Minibinder variants against an EAL domain-containing protein

The target is an EAL domain-containing protein from Streptomyces benahoarensis, possibly a single domain of it.

Target sequence: MPAWRDRLRFAYRPVVNLATGTVVALEMLARPECGDVLAAARHSPGLHAELAALAVRAADRQEVLLPLHLNVYATTVAAEPGLTALCKAVHDAGRRPWEITLDIGGPFSGVPHPARGEGVALLREEGYRVCVARRPGTGRRRPRWPR

Starting binder sequence: EDIESMADKLFALIIRKARKNGMDYITFSDVIEAAAKILSKNIGMSVEELEKIFYKQLEEGSEDVTDDDGNPLGAIADFLKSLLRLLLEVLRRR

The predicted pose of the binder on its target:
């Protein structure tokens, strides 16, 4: 068993409703001892799905009941094996898709736009909340979340 | 020098801009991105450099889980103060 899995920790940060000032979810951030795992996950949808699964399992062990925000790479969303693994990990942890918000970030270069678009549509069809980071140079600013 | 006063002004500006832009909620990542954009205009560091530093601080923070925080906006404000303290340490070493 790779040692980095046992050393992987997550920070939990509140997501705050601006109208009410209340916590509505927790943003999860990976804290691996070695940055190589995070860098590798940018190009490995399978590894990234495993990181997401570990995040959801960690929240379950901590008895977190709040919805979760997960930061995911566009490469993972654009690759069907990564999507399948992510969805399975959420289900296996006993979470419903509507409890999960996926904040999709870059890198976007080298990711086919139609494949990413299909991945986003599939995730939303499954009941996930999906936010895509605003891109420079689009001519119109979009809210960073949720649309 | 009064880091807390600067942090309070920056926090108020970030929250005002977020509300004006129609954001329903705010994350610590959003605070980092907003702070980096504002601060890069006032110091000799790029947004990318500032975000890298600030994300490291966020990732190294407490692992404690919270289901309820009696002052969630205050927690964001305190995080922003920690970012400014870190930034001043980095600038002092240059």
């Amino acid at each position: 068993m790779p040692a980095w899995r046992d050393r992987l920790r997550f920070a939990y940060r509140p997501v705050v409703n601006l109208a009410t000032g209340t916590v509505v979810a927790l943003e999860m951030l990976a804290r691996p001892e070695c940055g190589d795992v995070l860098a590798a996950a940018r190009h490995s949808p399978g590894l990234h799905a495993e990181l997401a699964a570990l995040a959801v399992r960690a929240a379950d062990r901590q008895e977190v009941l709040l919805p979760l925000h997960l930061n995911v790479y566009a490469t993972t969303v654009a690759a069907e094996p990564g999507l399948t693994a992510l969805c399975k990990a959420v289900h296996d942890a006993g979470r419903r898709p509507w409890e999960i918000t996926l904040d999709i970030g870059g890198p976007f270069s080298g990711v086919p736009h139609p494949a990413r678009g299909e991945g986003v549509a599939l995730l939303r069809e499954e009941g996930y909340r999906v936010c895509v980071a605003r891109r420079p140079g689009t001519g119109r600013r979009r809210p960073r979340w949720p649309r | 020098e009064d880091i807390e006063s600067m942090a309070d002004k920056l926090f108020a500006l970030i929250i005002r801009k977020a509300r004006k832009n129609g954001m329903d909620y705010i994350t610590f990542s959003d605070v980092i991105e907003a702070a980096a954009k504002i601060l890069s205009k006032n110091i000799g560091m790029s947004v990318e450099e500032l975000e890298k530093i600030f994300y490291k601080q966020l990732e190294e923070g407490s692992e404690d889980v919270t289901d309820d925080d009696g002052n969630p906006l205050g927690a964001i404000a305190d995080f922003l103060k920690s970012l400014l303290r870190l930034l001043l340490e980095v600038l002092r070493r240059r």

Every structure and outcome described here reflects how a prediction model sees the interface, and none is a laboratory measurement.

The first variant carries p.Pro72Ile in the binder's fifth helix, where the proline rests against target Val16, Thr22 and Val23. The substitution is predicted to be harmful, and the starting design remains the parent. The model cannot place this variant reliably. Isoleucine is also nonpolar, so the site probably depends on proline's compact ring or its constraint on the backbone.

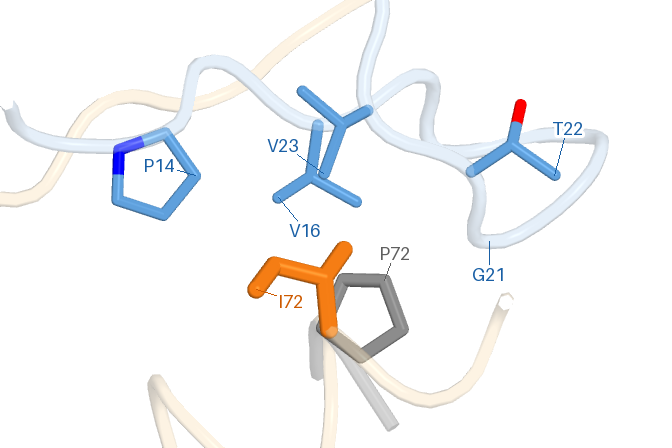
Binder p.Pro72Ile near target Val16, Thr22 and Val23, with the old side chain in gray, the new one in orange and target residues in blue. Only one of the repeated predictions is pictured each time, with dashes for its possible hydrogen bonds; the description keeps to bonds found in a majority of the models.

In the binder's second helix, p.Asn42Lys replaces a residue with no lasting target contact. Predicted affinity increases, and this variant becomes the parent. The lysine makes no lasting contact either, so the interface does not explain the gain. Lysine's greater preference for helices may steady the binder itself.

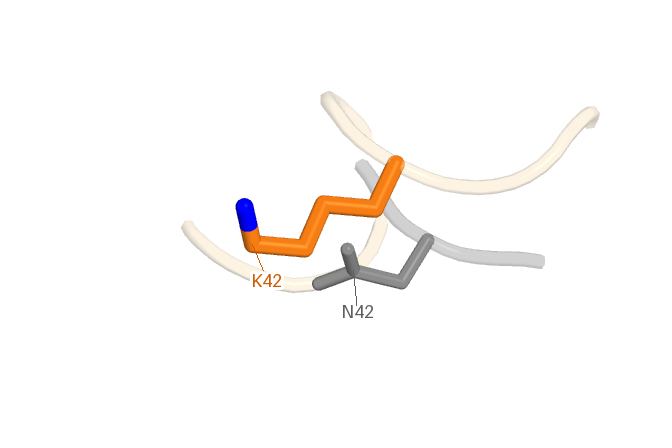
Binder p.Asn42Lys, with no target residue near enough to be drawn.

The next variant combines p.Asn21Glu, p.Glu59Tyr and p.Val65Ile. In the parent, Asn21 has no consistent partner, Glu59 lies against target Pro32, and Val65 grazes target Tyr12 and Leu26. The set is predicted to be harmless but no improvement, so the parent stays. Tyr59 meets target Leu29 and Pro32 and bonds to Arg31 through its backbone, while Ile65 settles against target Tyr12. The pose shifts, however, and binder Gly61 and Ser62 lose backbone hydrogen bonds to target Arg31 and Arg13. Gains and losses may cancel.

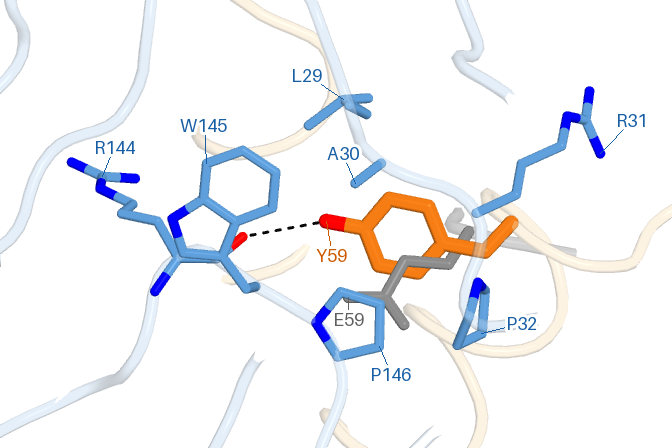
Binder p.Glu59Tyr with target Leu29, Arg31 and Pro32.

With p.Glu63Leu and p.Pro72Ser, the binder changes a loop glutamate that forms a salt bridge with target Arg31 and the proline beside target Val16 and Val23. The variant is predicted to bind more weakly and is dropped. Leu63 only brushes target Tyr12. Ser72 keeps target Val16 and adds a backbone hydrogen bond to Gly21, but leaves Val23. Either the lost charge pair or the lost proline could be responsible.

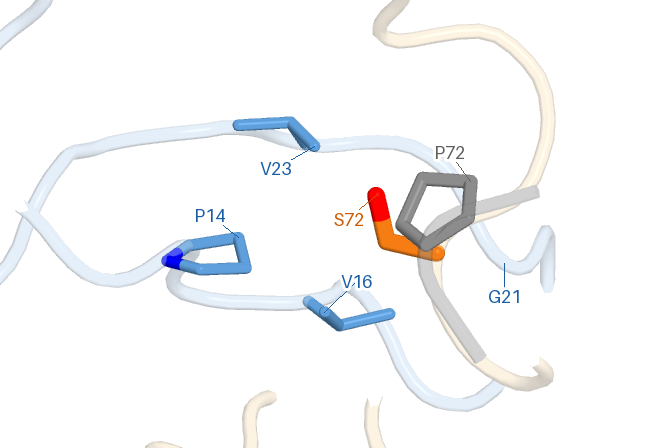
Binder p.Pro72Ser with target Val16, Gly21 and Val23.

The substitutions p.Arg19Glu, p.Ile26Val and p.Ser29Asp all fall on hydrogen-bonding residues. Binder Arg19 bonds to the backbone of target Leu18, Ile26 pairs its backbone with target Val16 while touching Leu18, and Ser29 bonds to target Glu27. Predicted affinity decreases sharply, and the parent is kept. No dependable pose emerges. Glutamate cannot donate a hydrogen bond as arginine does, and aspartate would bring a negative charge to target Glu27, but these possible causes cannot be separated.

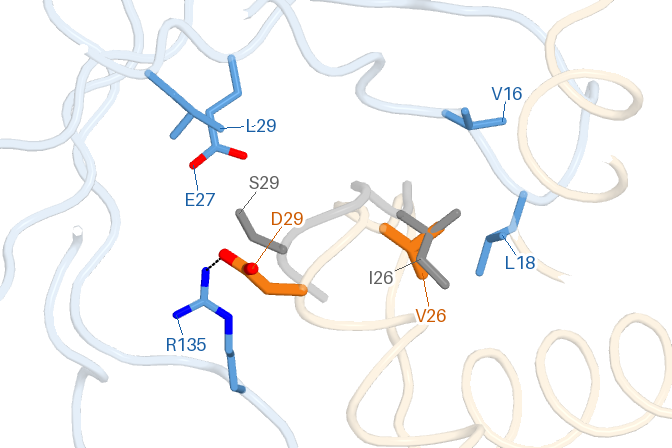
Binder p.Ile26Val and p.Ser29Asp with target Val16, Leu18 and Glu27.

Another variant carries p.Phe28Lys, p.Pro72Leu and p.Leu73Asp. Binder Phe28 lies against target Arg13 and Pro14, Pro72 against target Val16 and Val23, and Leu73 against target Val16. The combination is predicted to be very harmful and is discarded. Its position on the target is uncertain. It probably suffers from putting charges into nonpolar contacts, including a lysine beside an arginine, and from removing the proline.

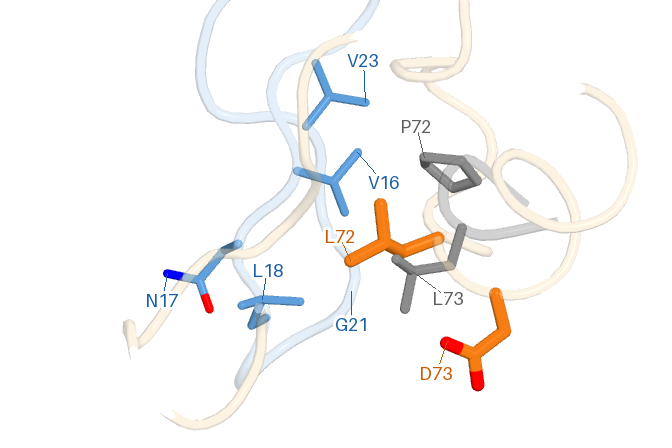
Binder p.Pro72Leu and p.Leu73Asp, laid onto the parent's pose, with target Val16, Gly21 and Val23.

Of the residues changed by p.Asp30Leu, p.Tyr55Phe and p.Leu73Val, only Leu73 has a regular target partner, Val16. This variant is predicted to bind far more weakly, leaving the parent in place. Again the model finds no convincing pose, and the contacts say little about why. Valine is shorter than leucine and less suited to a helix, but the other substitutions may equally disturb the binder.

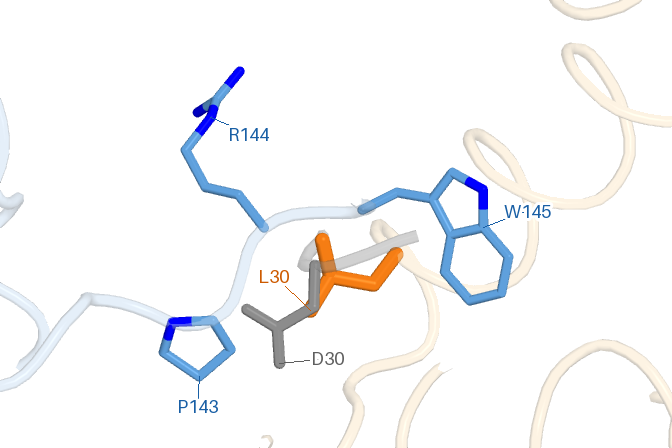
Binder p.Asp30Leu with target Pro143, Arg144 and Trp145.

Next come p.Lys17Ala, p.Tyr25Ser and p.Thr27Ser. Binder Lys17 has no stable target contact. In the loop after the first helix, Tyr25 touches target Val15, His69 and Arg142, and Thr27 touches target Val15. The variant is superior by the score and becomes the parent. Ala17 has no partner, both serines only skim the target around Val15, and binder Ile15 and Glu59 lose contacts with target Leu18 and Pro32. Added contact therefore does not explain the result. Smaller side chains may let the loop sit more easily along the target strand, or alanine may stabilize the helix.

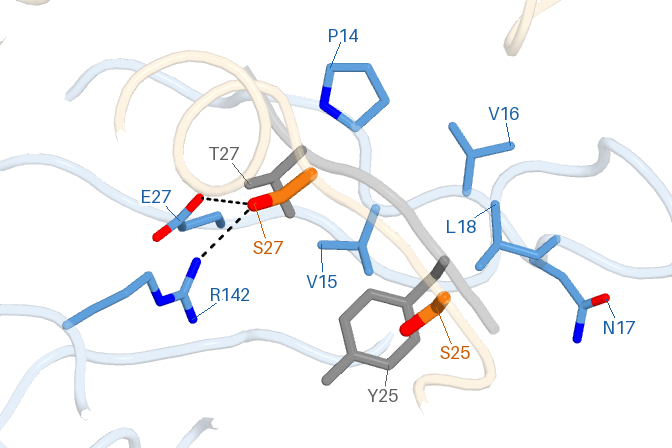
Binder p.Tyr25Ser and p.Thr27Ser with target Val15, Val16, Leu18 and Arg142.

On this parent, p.Asp24Phe, p.Ser29Asn and p.Ser62Tyr are made together. Binder Asp24 shares a backbone hydrogen bond with target Leu18, Ser29 bonds to target Glu27, and Ser62 lightly touches target Ala11, Tyr12 and Arg31. Predicted affinity decreases greatly, so none is kept. Yet Phe24 retains the backbone bond, Asn29 bonds to target Glu27 and Asp103, and Tyr62 gains a backbone bond to target Arg13. These contacts do not account for the loss, which may come from larger side chains straining the binder's loops or the start of its second helix.

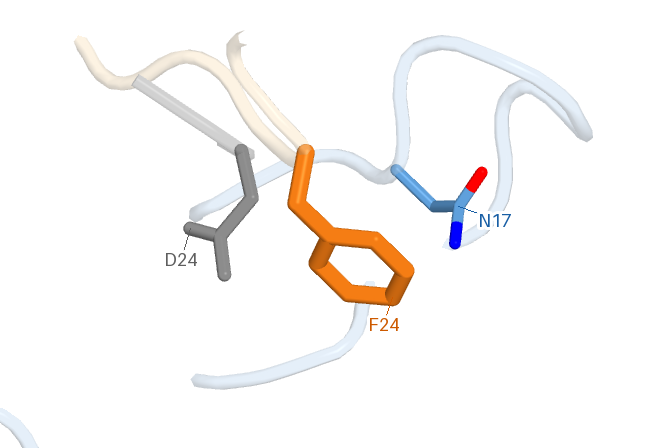
Binder p.Asp24Phe beside target Asn17.

A further set is p.Ile26Val, p.Leu58Glu and p.Ser62Phe. Binder Ile26 holds target Val16 and Leu18, Leu58 in the third helix leans on target Arg13 and Leu29, and Ser62 makes the same light contacts as before. The set is predicted to be harmful, and the parent stands. Val26 keeps its partners and Phe62 bonds through its backbone to target Arg13. Glu58 forms a salt bridge with that arginine, but gives up target Leu29 and approaches the like charge of target Glu27, plausibly a poor trade.

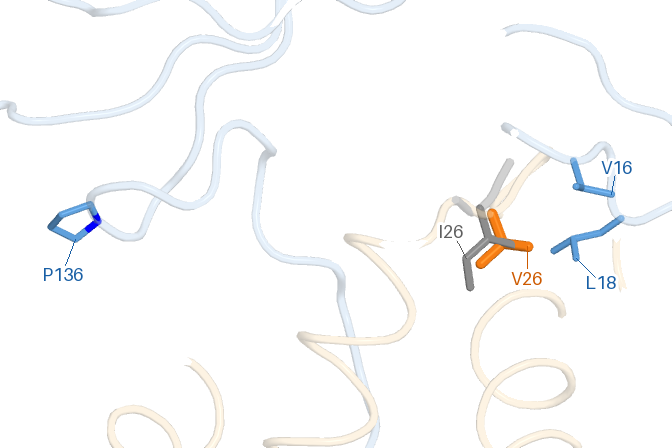
Binder p.Ile26Val with target Val16, Leu18 and Pro136.

The pair p.Phe28Trp and p.Glu59Asp alters the ring against target Arg13 and Pro14 and a residue whose backbone bonds to target Arg31. Predicted affinity is essentially unchanged, and the parent is retained. In a shifted pose, Trp28 keeps the same partners, while Asp59 adds a salt bridge with target Arg31 and touches Pro32. Both substitutions preserve the original chemistry, which may be why they are tolerated.

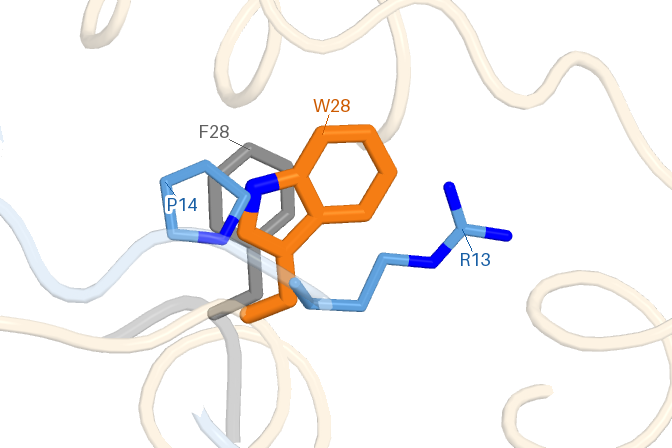
Binder p.Phe28Trp with target Arg13 and Pro14.

Then p.Asp24Trp and p.Ser29Asp are combined with p.Ala34Ile. Binder Asp24 bonds by its backbone to target Leu18, Ser29 bonds to target Glu27, and Ala34 has no persistent contact. The variant is far inferior by the score and is set aside. The pose moves, Trp24 reaches target Arg144 and Arg147, and Ile34 finds no partner. Asp29 swaps a hydrogen bond for a like charge near target Glu27. Repulsion is a reasonable suspect, although the earlier variant with neutral Asn29 also fares badly, so the site may need serine's small size as well.

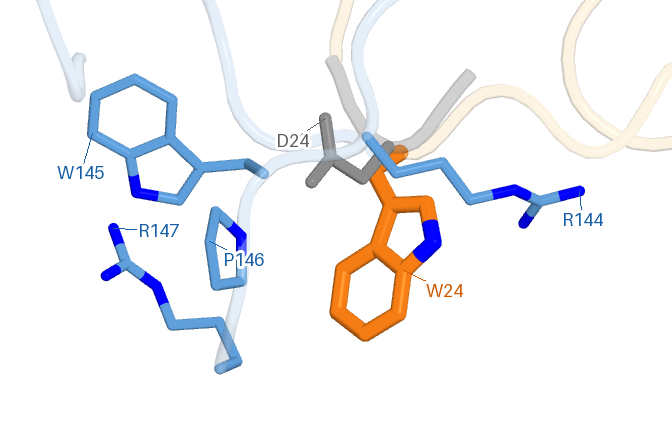
Binder p.Asp24Trp with target Arg144, Trp145, Pro146 and Arg147.

Neither residue replaced by p.Tyr55Glu and p.Asp69Met, in the binder's third and fourth helices, has a sustained target contact. The variant is predicted to bind more tightly and takes over as parent. Glu55 stays clear of the target, but Met69 reaches target Val23. New backbone hydrogen bonds link binder Ser29, Gln57 and Ser62 to target Glu27, Arg13 and Tyr12, respectively. A flexible nonpolar side chain probably suits the valine better than a carboxylate does, though Glu55 may contribute indirectly.

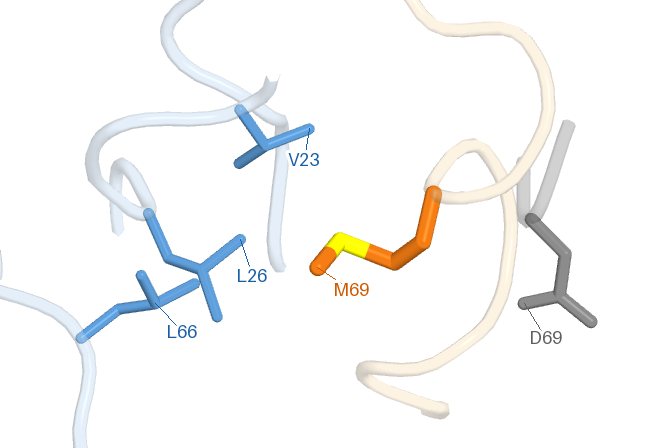
Binder p.Asp69Met, with the old binder laid onto the new pose, beside target Val23, Leu26 and Leu66.

The following variant has p.Asp30Glu, p.Lys37Ser and p.Asp68Ala. Binder Asp30 bonds through its backbone to target Trp145, Lys37 grazes that tryptophan, and Asp68 forms a salt bridge with target Arg13 and touches Pro14. Together they are predicted to be helpful, and all pass into the new parent. Ser37 lies against target Trp145 and bonds to the backbone of Trp145 and Pro146, while Glu30 keeps only a faint contact there. Ala68 trades the salt bridge for contact with target Tyr12, and binder Met69 and Pro72 gain target Leu66 and Pro14. The smaller side chains may allow a closer fit, and removing lysine may also suit the target's arginine-rich tail.

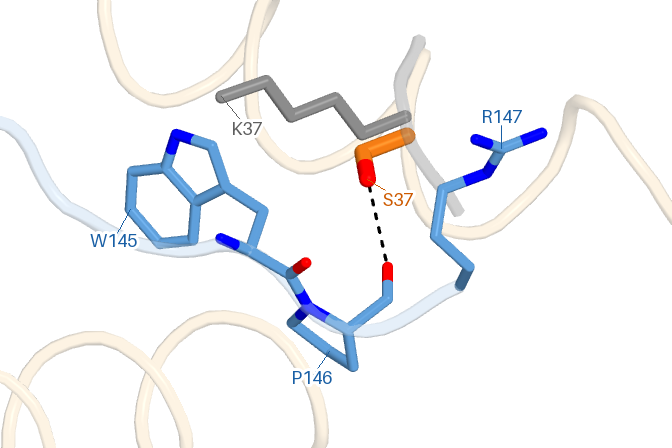
Binder p.Lys37Ser with target Trp145, Pro146 and Arg147.

Now p.Asn21Ser is paired with p.Glu63Lys. In this parent, Asn21 touches target Pro143 and bonds to the backbone of Arg144. Glu63 lies against target Arg9 and Arg31, forms a salt bridge with the latter, and bonds by its backbone to target Gln62. Predicted affinity decreases, and the pair is rejected. Ser21 hardly reaches target Arg144, and Lys63 keeps only the backbone bond. Serine may be too short, and lysine is probably unwelcome between arginines.

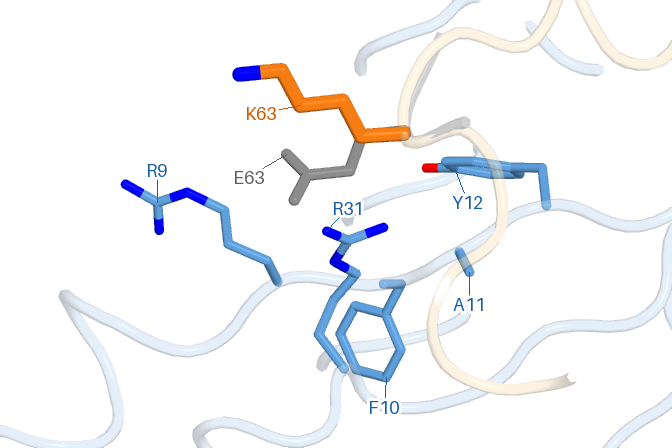
Binder p.Glu63Lys with target Arg9, Tyr12 and Arg31.

The substitution p.Glu63Lys recurs with p.Asp24Gly and p.Leu73Phe. Besides Glu63's contacts with the arginines, these affect Asp24's backbone bond to target Leu18 and Leu73's contact with target Gly21. The variant is predicted to bind more weakly and is not carried forward. Gly24 keeps the bond and Phe73 spreads onto target Val16 and Leu18, but Lys63 lacks the salt bridge, and another between binder Glu33 and target Arg142 disappears. The shared charge reversal is a likely contributor, and glycine may loosen the loop.

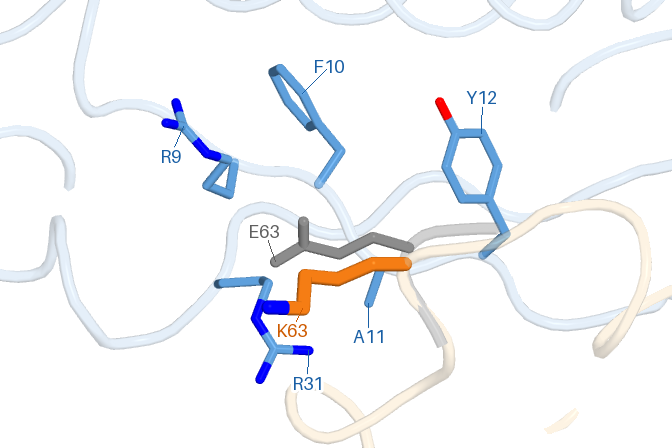
Binder p.Glu63Lys with target Arg9, Ala11 and Arg31.

With p.Glu30Ile and p.Glu63Tyr, the binder replaces a glutamate that just brushes target Trp145 and the one paired with target Arg31. The change is predicted to be harmful, so the parent holds. Ile30 contacts target Arg144 and Trp145, and Tyr63 covers target Arg9, Phe10, Ala11 and Arg31. But the salt bridge is gone, and binder Asn21 loses its hold on target Pro143 and Arg144. Broader packing apparently does not make up for these losses.

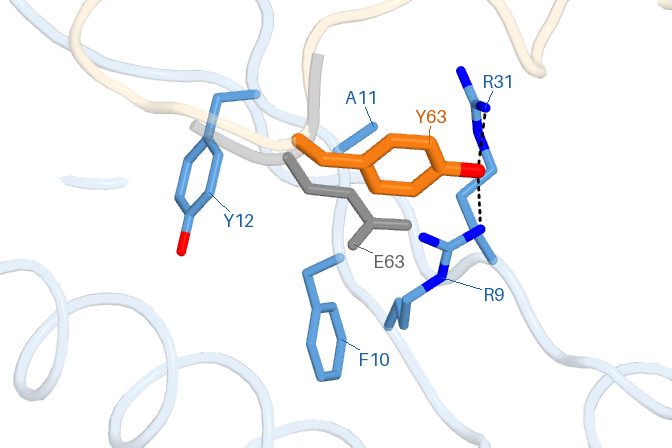
Binder p.Glu63Tyr with target Arg9, Phe10, Ala11 and Arg31.

The substitution p.Ser40Asn enlarges a second-helix residue that makes only glancing contact with target Arg147. It is predicted to be harmless, with no clear gain, and the parent stays. Asn40 hydrogen-bonds to that arginine, while binder Glu33 loses contact with target Trp145. A bond to the probably mobile end of the target chain may be worth little.

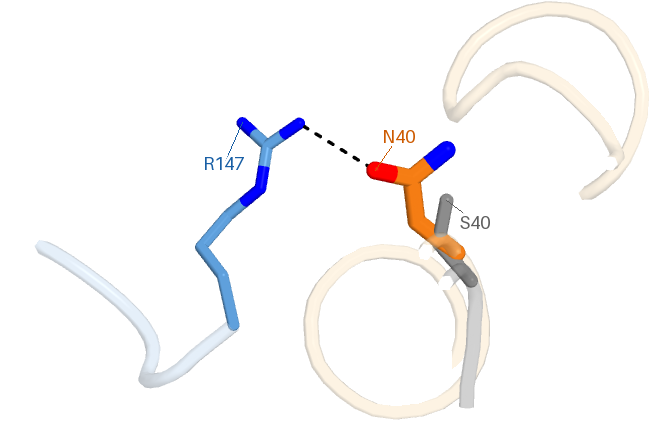
Binder p.Ser40Asn beside target Arg147.

The best design overall carries p.Lys17Ala, p.Tyr25Ser, p.Thr27Ser, p.Asp30Glu, p.Lys37Ser, p.Asn42Lys, p.Tyr55Glu, p.Asp68Ala and p.Asp69Met. It is predicted to bind far more tightly than the starting design, and its interface is modelled with confidence.

Final binder sequence: EDIESMADKLFALIIRAARKNGMDSISFSEVIEAAASILSKKIGMSVEELEKIFEKQLEEGSEDVTDAMGNPLGAIADFLKSLLRLLLEVLRRR

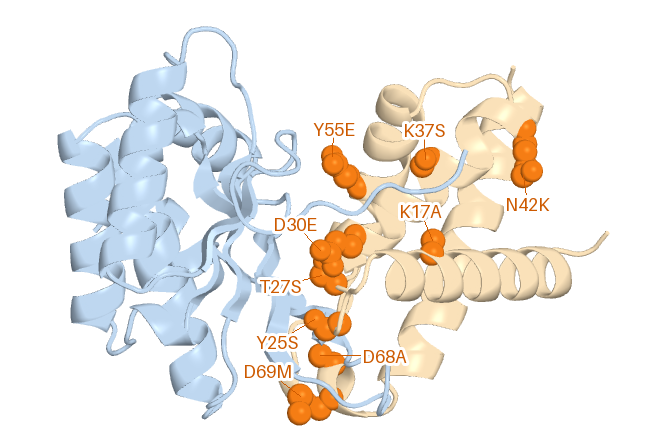
The final complex, with the target in pale blue, the binder in pale orange and side chains that differ from the start as orange spheres.

The predictions favor a binder that follows the target's strand and loop from Tyr12 to Leu18 with backbone hydrogen bonds, here from binder Asp24, Ile26, Gln57, Leu58 and Ser62. Around them they favor nonpolar side chains: an aromatic at binder position 28 against target Arg13 and Pro14, leucine at 58 against target Leu29, and Met69, Pro72 and Leu73 over the patch formed by target Val16, Gly21, Val23 and Leu66. They also favor binder Ser29 facing target Glu27 and binder Glu63 facing target Arg31. Small residues at binder positions 25, 27, 37 and 68 accompany gains, with Ser37 and Asn21 holding the target's tail around Trp145.

The predictions argue against replacing binder Pro72, removing the negative charge at 63, placing acids near target Glu27, or putting bulky rings at binder positions 24 and 62. Only the Pro72 warning rests on an isolated substitution, and the others are inferred from combinations. An extra salt bridge or a wider contact is not, by itself, enough to raise predicted affinity.